The target was a FadR family DNA-binding transcriptional regulator from Propionibacteriaceae.

Target sequence: MRAKGMSGFDVALHHIESAIQSGEYVSGMQLPTERELAATLSVGRGAVREAIRVLQAQGIVVSGTGPGNGTRIRVTPGDALARMLRLHLALDSTTVPDLTETRVVLEKAACEDAVNHVPCSALTRAKVLLERMETHIGTEDFNGLDTAFHVALVEASGNHMLTMICTAIRHTLARPIRLAEQQLDDWPTFREGLVREHRAIFDAIERGDGALAGQLAEAHIRHAYDILLPSARAGSAEYLGQRAHLTTPV

Starting minibinder sequence: VDLSALNDEDRAKMQALIDEAERLKAEYGDDGISDTIIEVDQLFNQISRDKDPDSPIFGVFADVLNVI

In silico complex, binder last:
């Protein structure tokens, strides 16, 4: 229903959002074309197109180009959230230390809860990733494996929202962390330590020791952060310049 | 890599990621494939969410990681 004074954009956006909330539009479904929606809603096609662009930016829909392509409900909230967080980081409305503390709070809880889901597919995935990291310390794919491993541990908590948020935060910080690691003189020793910490967390989960798994996860995140990122707060001019670069979007 | 455990849509997506990793590896060596590793893992997370921990799909996952 269109409220008095609503723009064509507001009408189109409200309609699509309401149709999603009511279950009329479901994941994977192709929406009516822009022309069909514009006709149904008695609004301009430009207004529908702008509403679809907003939903695409929010990670709710994707649009194809060319004949037979249209707009489909495809939820990619982790990517949209990561993009928003990078902008907020660049504008100083959040900070690397705050994101790191949020990682600790969420990932500690996720590892604590993961013990309630042994065995599960997420932990089988985590084991594959862990074993590959143990043999690939010296390669560029190590950081991708590290990210994927922690995401798998969080997924083992059984809370998909937690996975989505933790993934977005890690994607936001992935490039700054990678660049900082590359500046370490002794990065192979650093990575060897990470692998031992990863194994300890995983083994604690497999044994059912949630309290230890959570404590090890917290210690692991803080250890990496203390080495890679927060020493800029100690006032080194050279390192402060490096922190300024860590807020640059990818 | 034997992707026959995957449905047609997922097989196509996974093959595209393998092809991209091969391209990047040929151009840059092992450098630059970390994002592809993450994309492979995200796809396997979606595929495996409702699978048993013993599913043969995890052998596919390991095989894909080994070729990229």
């Amino acid at each position: 229903m269109r409220a008095k004074g609503m723009s064509g954009f507001d009408v189109a956006l409200h309609h699509i959002e309401s149709a999603i909330q009511s279950g009329e539009y479901v994941s994977g479904m192709q929406l009516p074309t822009e022309r069909e929606l514009a006709a149904t809603l008695s609004v301009g096609r430009g207004a529908v197109r702008e509403a679809i662009r907003v939903l695409q930016a929010q990670g709710i829909v994707v649009s194809g180009t060319g004949p037979g392509n249209g707009t489909r409900i495809r939820v990619t909230p982790g990517d949209a959230l990561a993009r928003m967080l990078r902008l907020h980081l660049a504008l100083d409305s959040t900070t690397v230390p705050d994101l790191t503390e949020t990682r600790v709070v969420l990932e500690k809880a996720a590892c604590e809860d993961a013990v309630n889901h042994v065995p599960c597919s997420a932990l089988t995935r985590a084991k594959v990733l862990l074993e590959r990291m143990e043999t690939h310390i010296g390669t560029e794919d190590f950081n991708g494996l590290d990210t994927a491993f922690h995401v798998a541990l969080v997924e083992a908590s059984g809370n998909h929202m937690l996975t989505m948020i933790c993934t977005a935060i890690r994607h936001t910080l992935a490039r700054p962390i990678r660049l900082a690691e590359q500046q370490l003189d002794d990065w192979p020793t650093f990575r060897e330590g990470l692998v031992r910490e990863h194994r300890a967390i995983f083994d604690a989960i497999e044994r059912g020791d949630g309290a230890l798994a959570g404590q090890l996860a917290e210690a692991h995140i803080r250890h990496a952060y203390d080495i890679l990122l927060p020493s800029a707060r100690a006032g080194s001019a050279e390192y402060l310049g490096q922190r300024a670069h860590l807020t640059t979007p990818v | 890599v034997d992707l026959s455990a995957l449905n047609d849509e997922d097989r196509a997506k996974m093959q595209a990621l393998i092809d991209e990793a091969e391209r990047l590896k040929a151009e840059y060596g092992d450098d630059g494939i970390s994002d592809t590793i993450i994309e492979v893992d995200q796809l396997f997370n979606q595929i495996s969410r409702d699978k048993d921990p013993d599913s043969p799909i995890f052998g596919v996952f390991a095989d894909v990681l080994n070729v990229i």

All structures and outcomes below were predicted by computer, and none was checked by experiment.

## Round 1: position 45

The edit of asparagine 45 to serine was classed as affinity-enhancing in the prediction. In the binder's second helix, Asn45 had hydrogen-bonded to target Arg125 and rested against target Glu155. The shorter serine hydrogen-bonded to Glu155 instead, while binder Arg49 lost its salt bridge to that glutamate. A small hydroxyl group may have fitted better beside these charged side chains. The variant became the current lead.

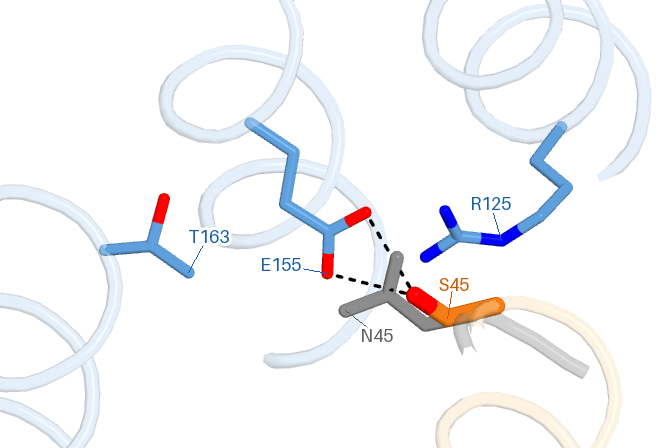
Asparagine 45 to serine, with the old side chain in gray, the new one in orange, and target Arg125, Glu155 and Thr163 in blue. These views use one predicted model apiece and draw its polar contacts as dashes; some don't hold up in repeat predictions, and the text doesn't count them.

## Round 2: position 41

Changing aspartate 41 to glutamine was predicted to leave the binder holding the target far less tightly. Asp41, in the second helix, had formed a salt bridge with target Arg125 and touched target Ala148. The uncharged glutamine hydrogen-bonded to target His171 instead, and the binder shifted, suggesting that the charge pair had helped hold it in place. The edit was dropped.

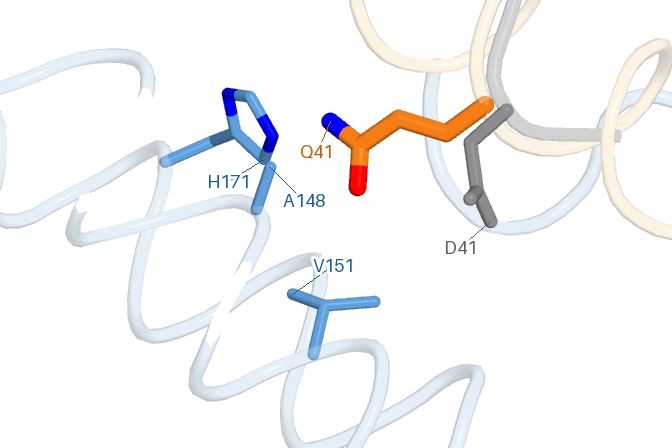
Aspartate 41 to glutamine near target Ala148, Val151 and His171, with the old binder overlaid on the new pose.

## Round 3: position 66

Following the edit of asparagine 66 to glutamate, the modelled complex was about equally stable. In the binder's third helix, a hydrogen bond to target Arg132 became a salt bridge. The added attraction may have been offset by the cost of drawing a charge out of water. The current lead stayed as it was.

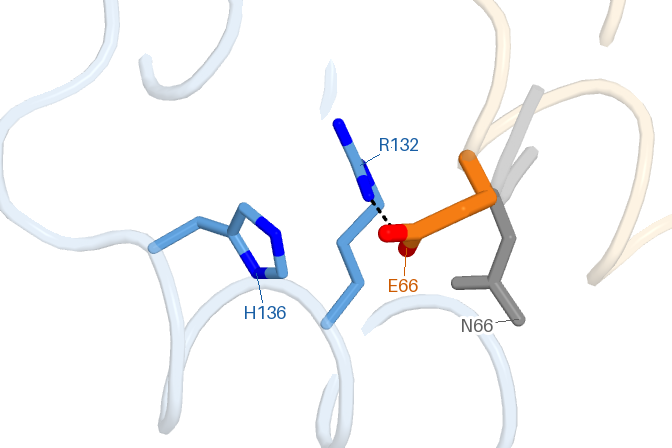
Asparagine 66 to glutamate beside target Arg132 and His136.

## Round 4: positions 51, 53 and 58

The variant combining lysine 51 to isoleucine, proline 53 to leucine and phenylalanine 58 to threonine was predicted to bind far worse. In the binder's loop, position 51 gave up a marginal contact, and Leu53 lacked proline's backbone hydrogen bond to target Thr124. In the third helix, Phe58 had covered target Ser121, Thr124 and Arg125, whereas threonine reached only Thr124. No single edit could be blamed, and none was kept.

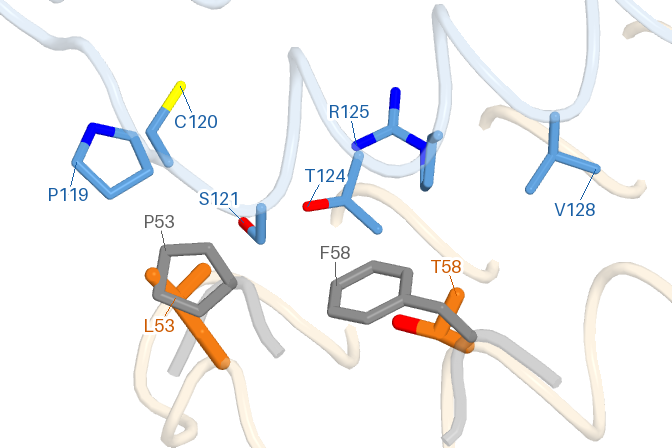
Proline 53 to leucine and phenylalanine 58 to threonine, with target Pro119, Cys120, Ser121, Thr124 and Arg125.

## Round 5: positions 48, 49 and 65

With serine 48 to aspartate, arginine 49 to glutamine and leucine 65 to tyrosine, computed affinity declined sharply relative to the current lead. Binder Asp48 still hydrogen-bonded to target Ser121, and position 49 lost only a faint contact. Binder Tyr65 kept leucine's hold on target Arg132 and also reached target Leu129 and Leu145. These contacts did not explain the decline, and the edits were discarded.

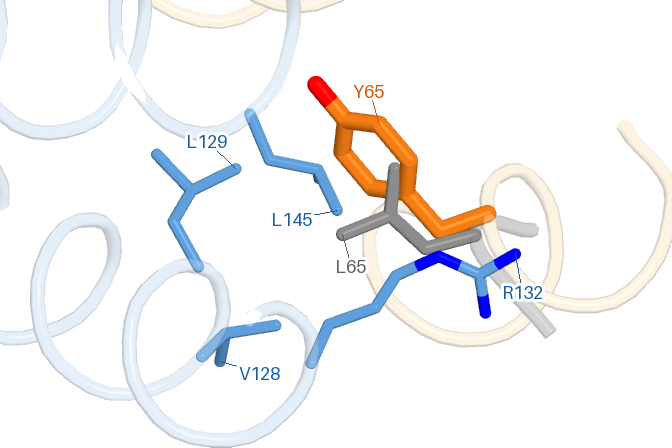
Leucine 65 to tyrosine among target Val128, Leu129, Arg132 and Leu145.

## Round 6: positions 48, 53 and 62

Set against the current lead, the variant with serine 48 to glutamine, proline 53 to threonine and alanine 62 to phenylalanine showed far inferior predicted binding. Binder Ser48 and Pro53 had made backbone hydrogen bonds to target Ser121 and Thr124, respectively, and binder Ala62 had grazed target Val128. The variant could not be placed reliably on the target, so its contacts offered no explanation. It was set aside.

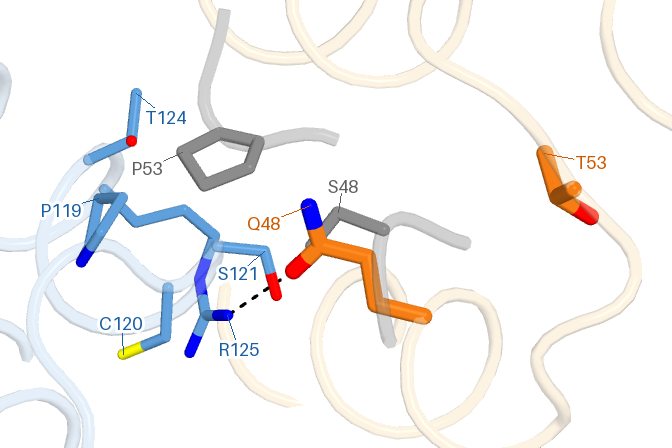
Serine 48 to glutamine and proline 53 to threonine, with target Pro119, Cys120, Ser121 and Thr124.

## Round 7: position 41

The aspartate 41 to serine mutant was classed as affinity-reducing in the prediction. Where aspartate had paired with target Arg125, serine only brushed target Leu129 and Ala148. A short, neutral side chain apparently could not stand in for the carboxylate, and the current lead kept Asp41.

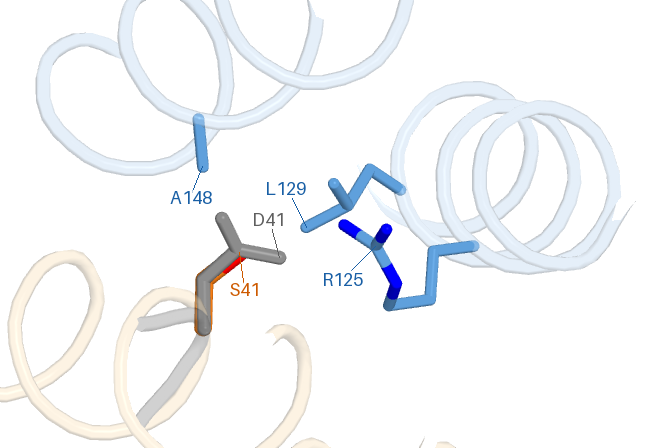
Aspartate 41 to serine near target Arg125, Leu129 and Ala148.

## Round 8: positions 30, 33 and 66

Together, aspartate 30 to proline, isoleucine 33 to threonine and asparagine 66 to glutamate were predicted to leave the binder gripping the target more tightly. Asp30, in a binder loop, had lain against target Glu140, so proline may have relieved repulsion between the acids. In the second helix, Thr33 kept isoleucine's contact with target Asp141 and added Glu140. Binder Glu66 formed a salt bridge with target Arg132.

Elsewhere, target Arg178 gained packing from binder Ser34 and a salt bridge from binder Asp35, and binder Asp41 settled against target Arg125. Glu66 alone had made no difference, which pointed toward the other edits without separating them. All three were carried forward into the current lead.

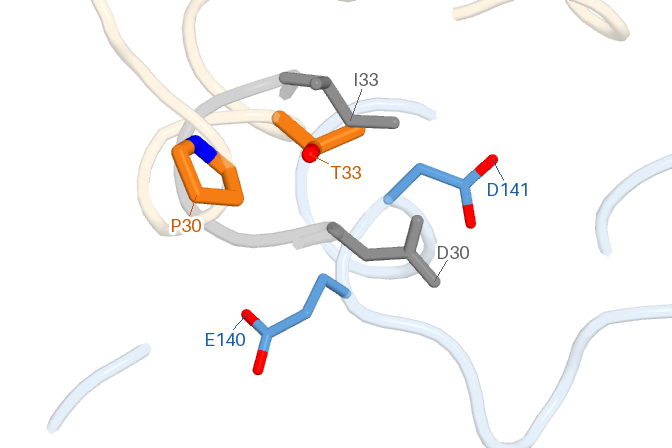
Isoleucine 33 to threonine and aspartate 30 to proline beside target Glu140 and Asp141.

## Round 9: positions 53, 58 and 66

Following proline 53 to glutamine, phenylalanine 58 to tyrosine and glutamate 66 to leucine, the modelled complex was much less stable. The binder sat differently, with positions 53 and 58 no longer holding the target stretch from Pro119 to Arg125. Binder Leu66 leaned on target Val128 in place of the salt bridge to target Arg132. With the whole pose altered, the cause could not be assigned, and the edits were dropped.

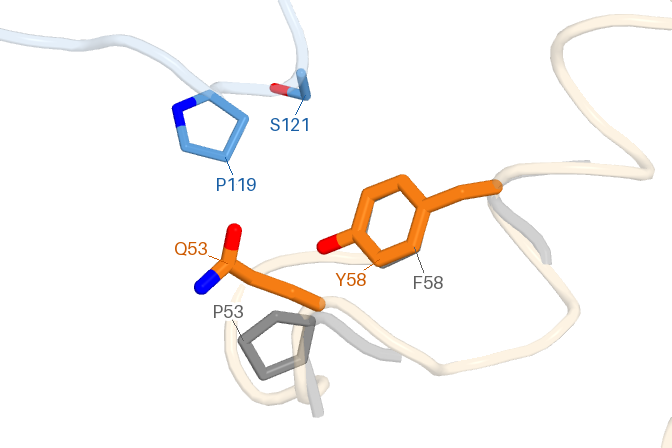
Phenylalanine 58 to tyrosine and proline 53 to glutamine, with target Pro119 and Ser121 and the old binder overlaid on the new pose.

## Round 10: positions 33, 34 and 53

The variant with threonine 33 to lysine, serine 34 to tyrosine and proline 53 to glutamine was expected to bind about as well as the current lead. Binder Lys33 formed a salt bridge with target Asp141. Binder Tyr34 traded serine's hydrogen bonds to the target backbone for broader packing and a hydrogen bond to target Thr147. However, binder Gln53 touched only target Pro119, and binder Asp35 lost its salt bridges to target Arg175 and Arg178. Gains and losses may have cancelled, and nothing was kept.

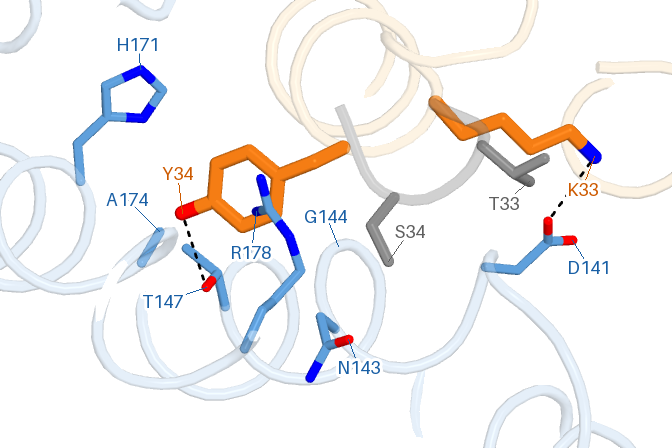
Serine 34 to tyrosine and threonine 33 to lysine, with target Asp141, Asn143, Gly144, Thr147 and Ala174.

## Round 11: position 41

In silico, the affinity of the aspartate 41 to tryptophan variant fell far below that of the current lead. The large ring spread over target Leu129, Ala148, Val151, Ala152 and Glu155, but the salt bridge to target Arg125 was gone, as were those made by binder Asp35. Extra hydrophobic contact seemed a poor substitute for charge pairing, so Asp41 stayed.

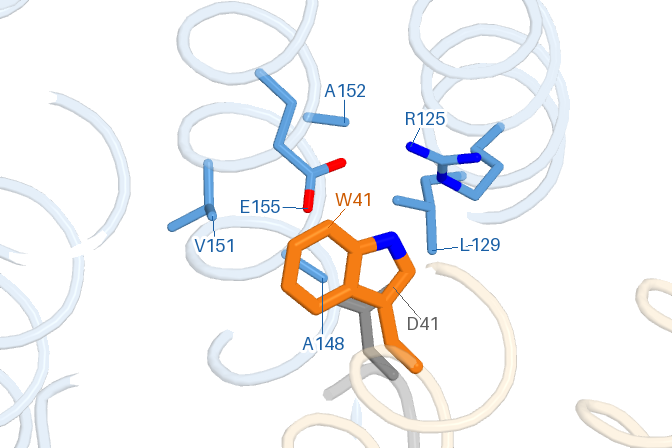
Aspartate 41 to tryptophan among target Arg125, Leu129, Ala148, Val151, Ala152 and Glu155.

## Round 12: positions 37, 44 and 58

Compared with the current lead, the variant carrying isoleucine 37 to valine, phenylalanine 44 to leucine and phenylalanine 58 to tyrosine had greatly inferior predicted binding. Each new side chain kept its predecessor's target partners, although binder Thr33 and Ser34 lost packing. Smaller side chains at 37 and 44 might have loosened the second helix, or the tyrosine hydroxyl might have fitted poorly, but the contacts did not settle it. The variant was rejected.

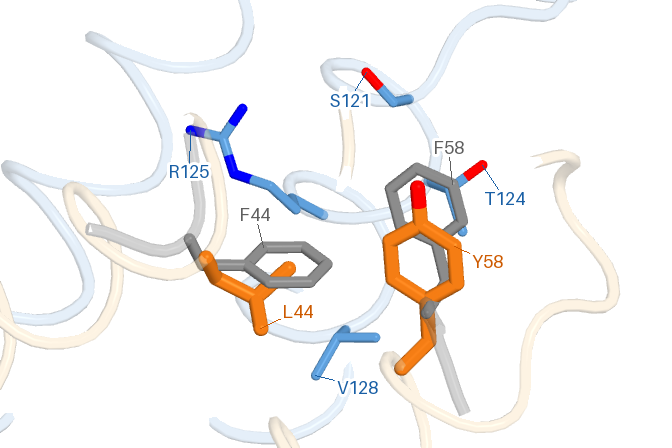
Phenylalanine 58 to tyrosine and phenylalanine 44 to leucine near target Ser121, Thr124, Arg125 and Val128.

## Round 13: positions 33, 41 and 66

The mutant with threonine 33 to valine, aspartate 41 to serine and glutamate 66 to serine was predicted to be strongly affinity-reducing. Each new residue made only glancing contact, and the salt bridges to target Arg125, Arg132, Arg175 and Arg178 disappeared. Binder Ser41 had been unfavorable alone and probably contributed here too. None of the edits went forward.

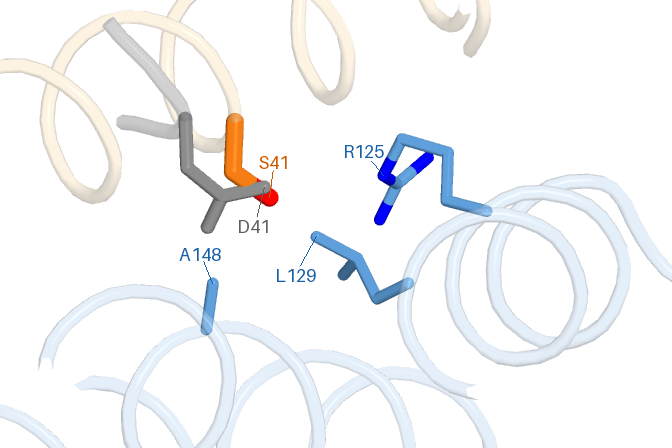
Aspartate 41 to serine, with target Arg125, Leu129 and Ala148.

## Round 14: position 58

Changing phenylalanine 58 to valine was expected to leave the binder attached about as tightly. Valine kept the packing against target Ser121 and Thr124 but fell short of target Arg125. Elsewhere, binder Thr33 swapped its packing for a hydrogen bond to target Asp141, and binder Arg49 met target His160. The aromatic ring appeared dispensable, but with no gain the current lead retained Phe58.

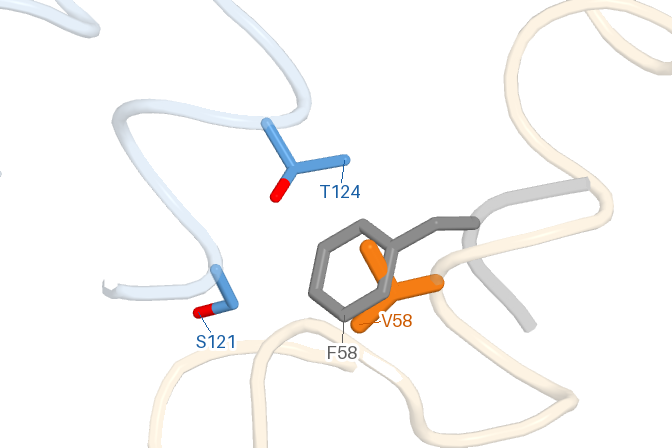
Phenylalanine 58 to valine beside target Ser121 and Thr124, with the old binder overlaid on the new pose.

## Round 15: position 46

After the edit of glutamine 46 to serine, the computed stability of the complex was essentially unchanged. Neither residue at this second-helix position made lasting contact with the target, which probably explained the indifference. The edit was not adopted.

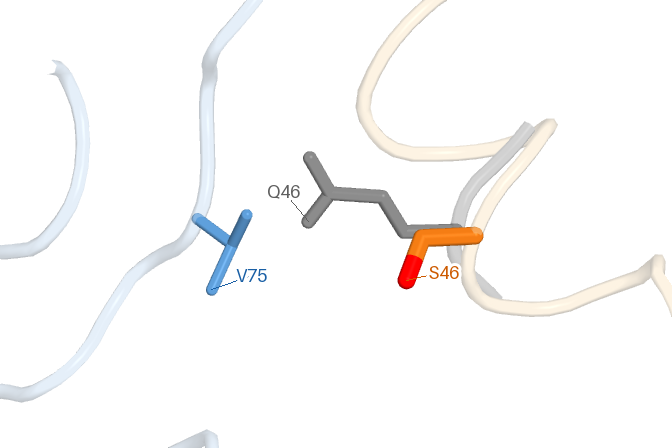
Glutamine 46 to serine, with target Val75.

## Round 16: positions 48, 62 and 66

The variant with serine 48 to aspartate, alanine 62 to serine and glutamate 66 to serine was predicted to bind about as well as the current lead. Binder Asp48 gained a salt bridge to target Arg125 but sat near the like charge of target Glu155, and binder Ser45 lost its hydrogen bonds to both. Binder position 62 remained peripheral, while Ser66 held target Arg132 by a hydrogen bond in place of a salt bridge. The exchanges seemed to balance, and the current lead stood.

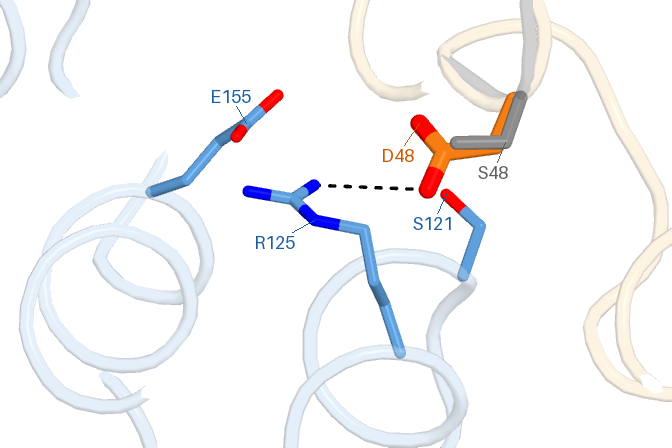
Serine 48 to aspartate near target Ser121, Arg125 and Glu155.

## Round 17: position 42

The computed affinity of the glutamine 42 to asparagine variant was on par with the current lead. In the second helix, Gln42 had hydrogen-bonded to target Asp79 and rested on target His171, while the shorter amide held neither. Those contacts apparently contributed little, and the edit was left out.

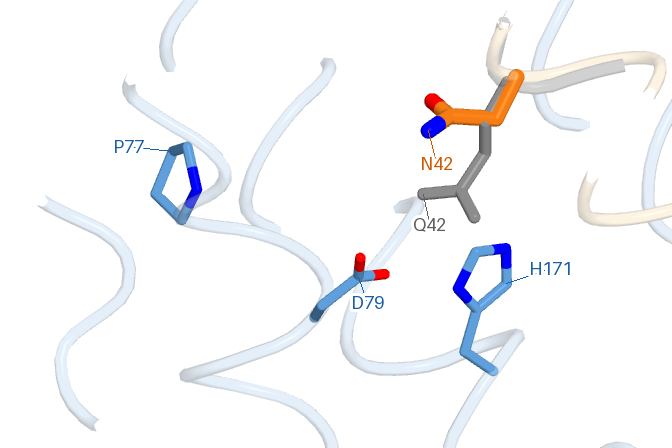
Glutamine 42 to asparagine, with target Pro77, Asp79 and His171.

## Round 18: positions 37, 49 and 53

Weighed against the current lead, the variant with isoleucine 37 to tyrosine, arginine 49 to asparagine and proline 53 to methionine showed inferior modelled binding. Binder Tyr37 gained a hydrogen bond to target Asp141 but lost isoleucine's packing on target Gly144. Binder positions 49 and 53 gave up backbone hydrogen bonds to target Ser121 and Thr124, and binder Asp35 parted from target Arg178. Any of these losses could have mattered, and the edits were discarded.

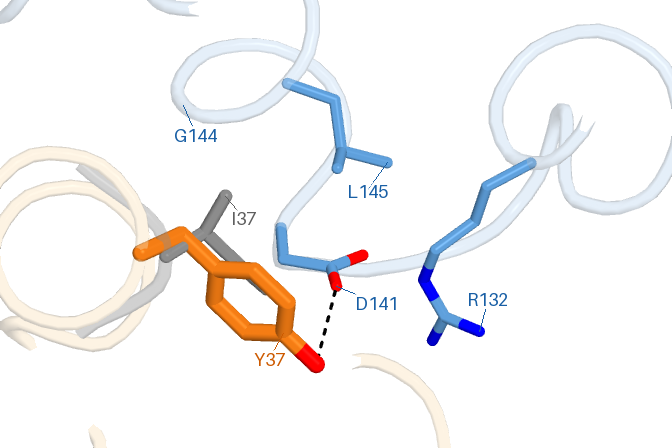
Isoleucine 37 to tyrosine among target Arg132, Asp141, Gly144 and Leu145.

## What the predictions favored

The best design overall came from round 8, with far better predicted binding than the start. It carried aspartate 30 to proline, isoleucine 33 to threonine, asparagine 45 to serine and asparagine 66 to glutamate.

Final sequence: VDLSALNDEDRAKMQALIDEAERLKAEYGPDGTSDTIIEVDQLFSQISRDKDPDSPIFGVFADVLEVI

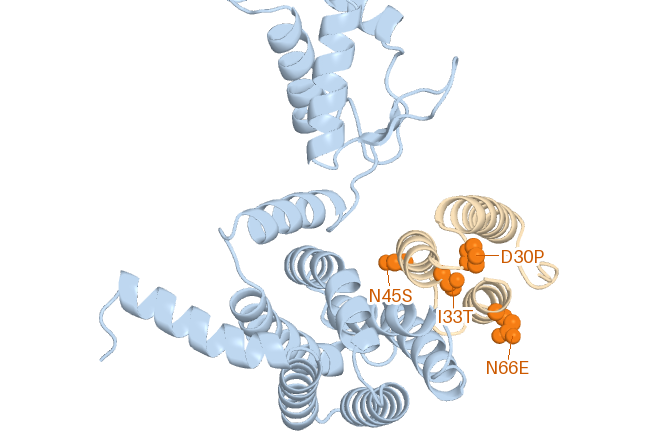
The whole final complex, with the target in pale blue, the binder in pale orange and the side chains that differ from the start as orange spheres.

The predictions most clearly favored aspartate at binder position 41, paired with target Arg125, and a small serine at 45, beside target Arg125 and Glu155. Uncharged Pro30 and Thr33 in the binder appeared to suit target Glu140 and Asp141, though neither was tested alone. Binder Asp35 paired with target Arg175 and Arg178, and a polar or acidic residue at binder position 66 served for target Arg132.

Nonpolar residues supplied much of the packing: binder Ile37 and Ile38 around target Gly144, and binder Phe44, Pro53, Phe58, Phe61 and Leu65 along the target from Pro119 to Arg132. The binder tolerated valine at 58 and shorter polar residues at 42 and 46.

The main thing to avoid was replacing Asp41 with an uncharged residue, whether small, polar or bulky. Threonine or tyrosine at binder position 58, and tyrosine at 37 or 65, also warranted caution, though they appeared only in unfavorable combinations and were never isolated.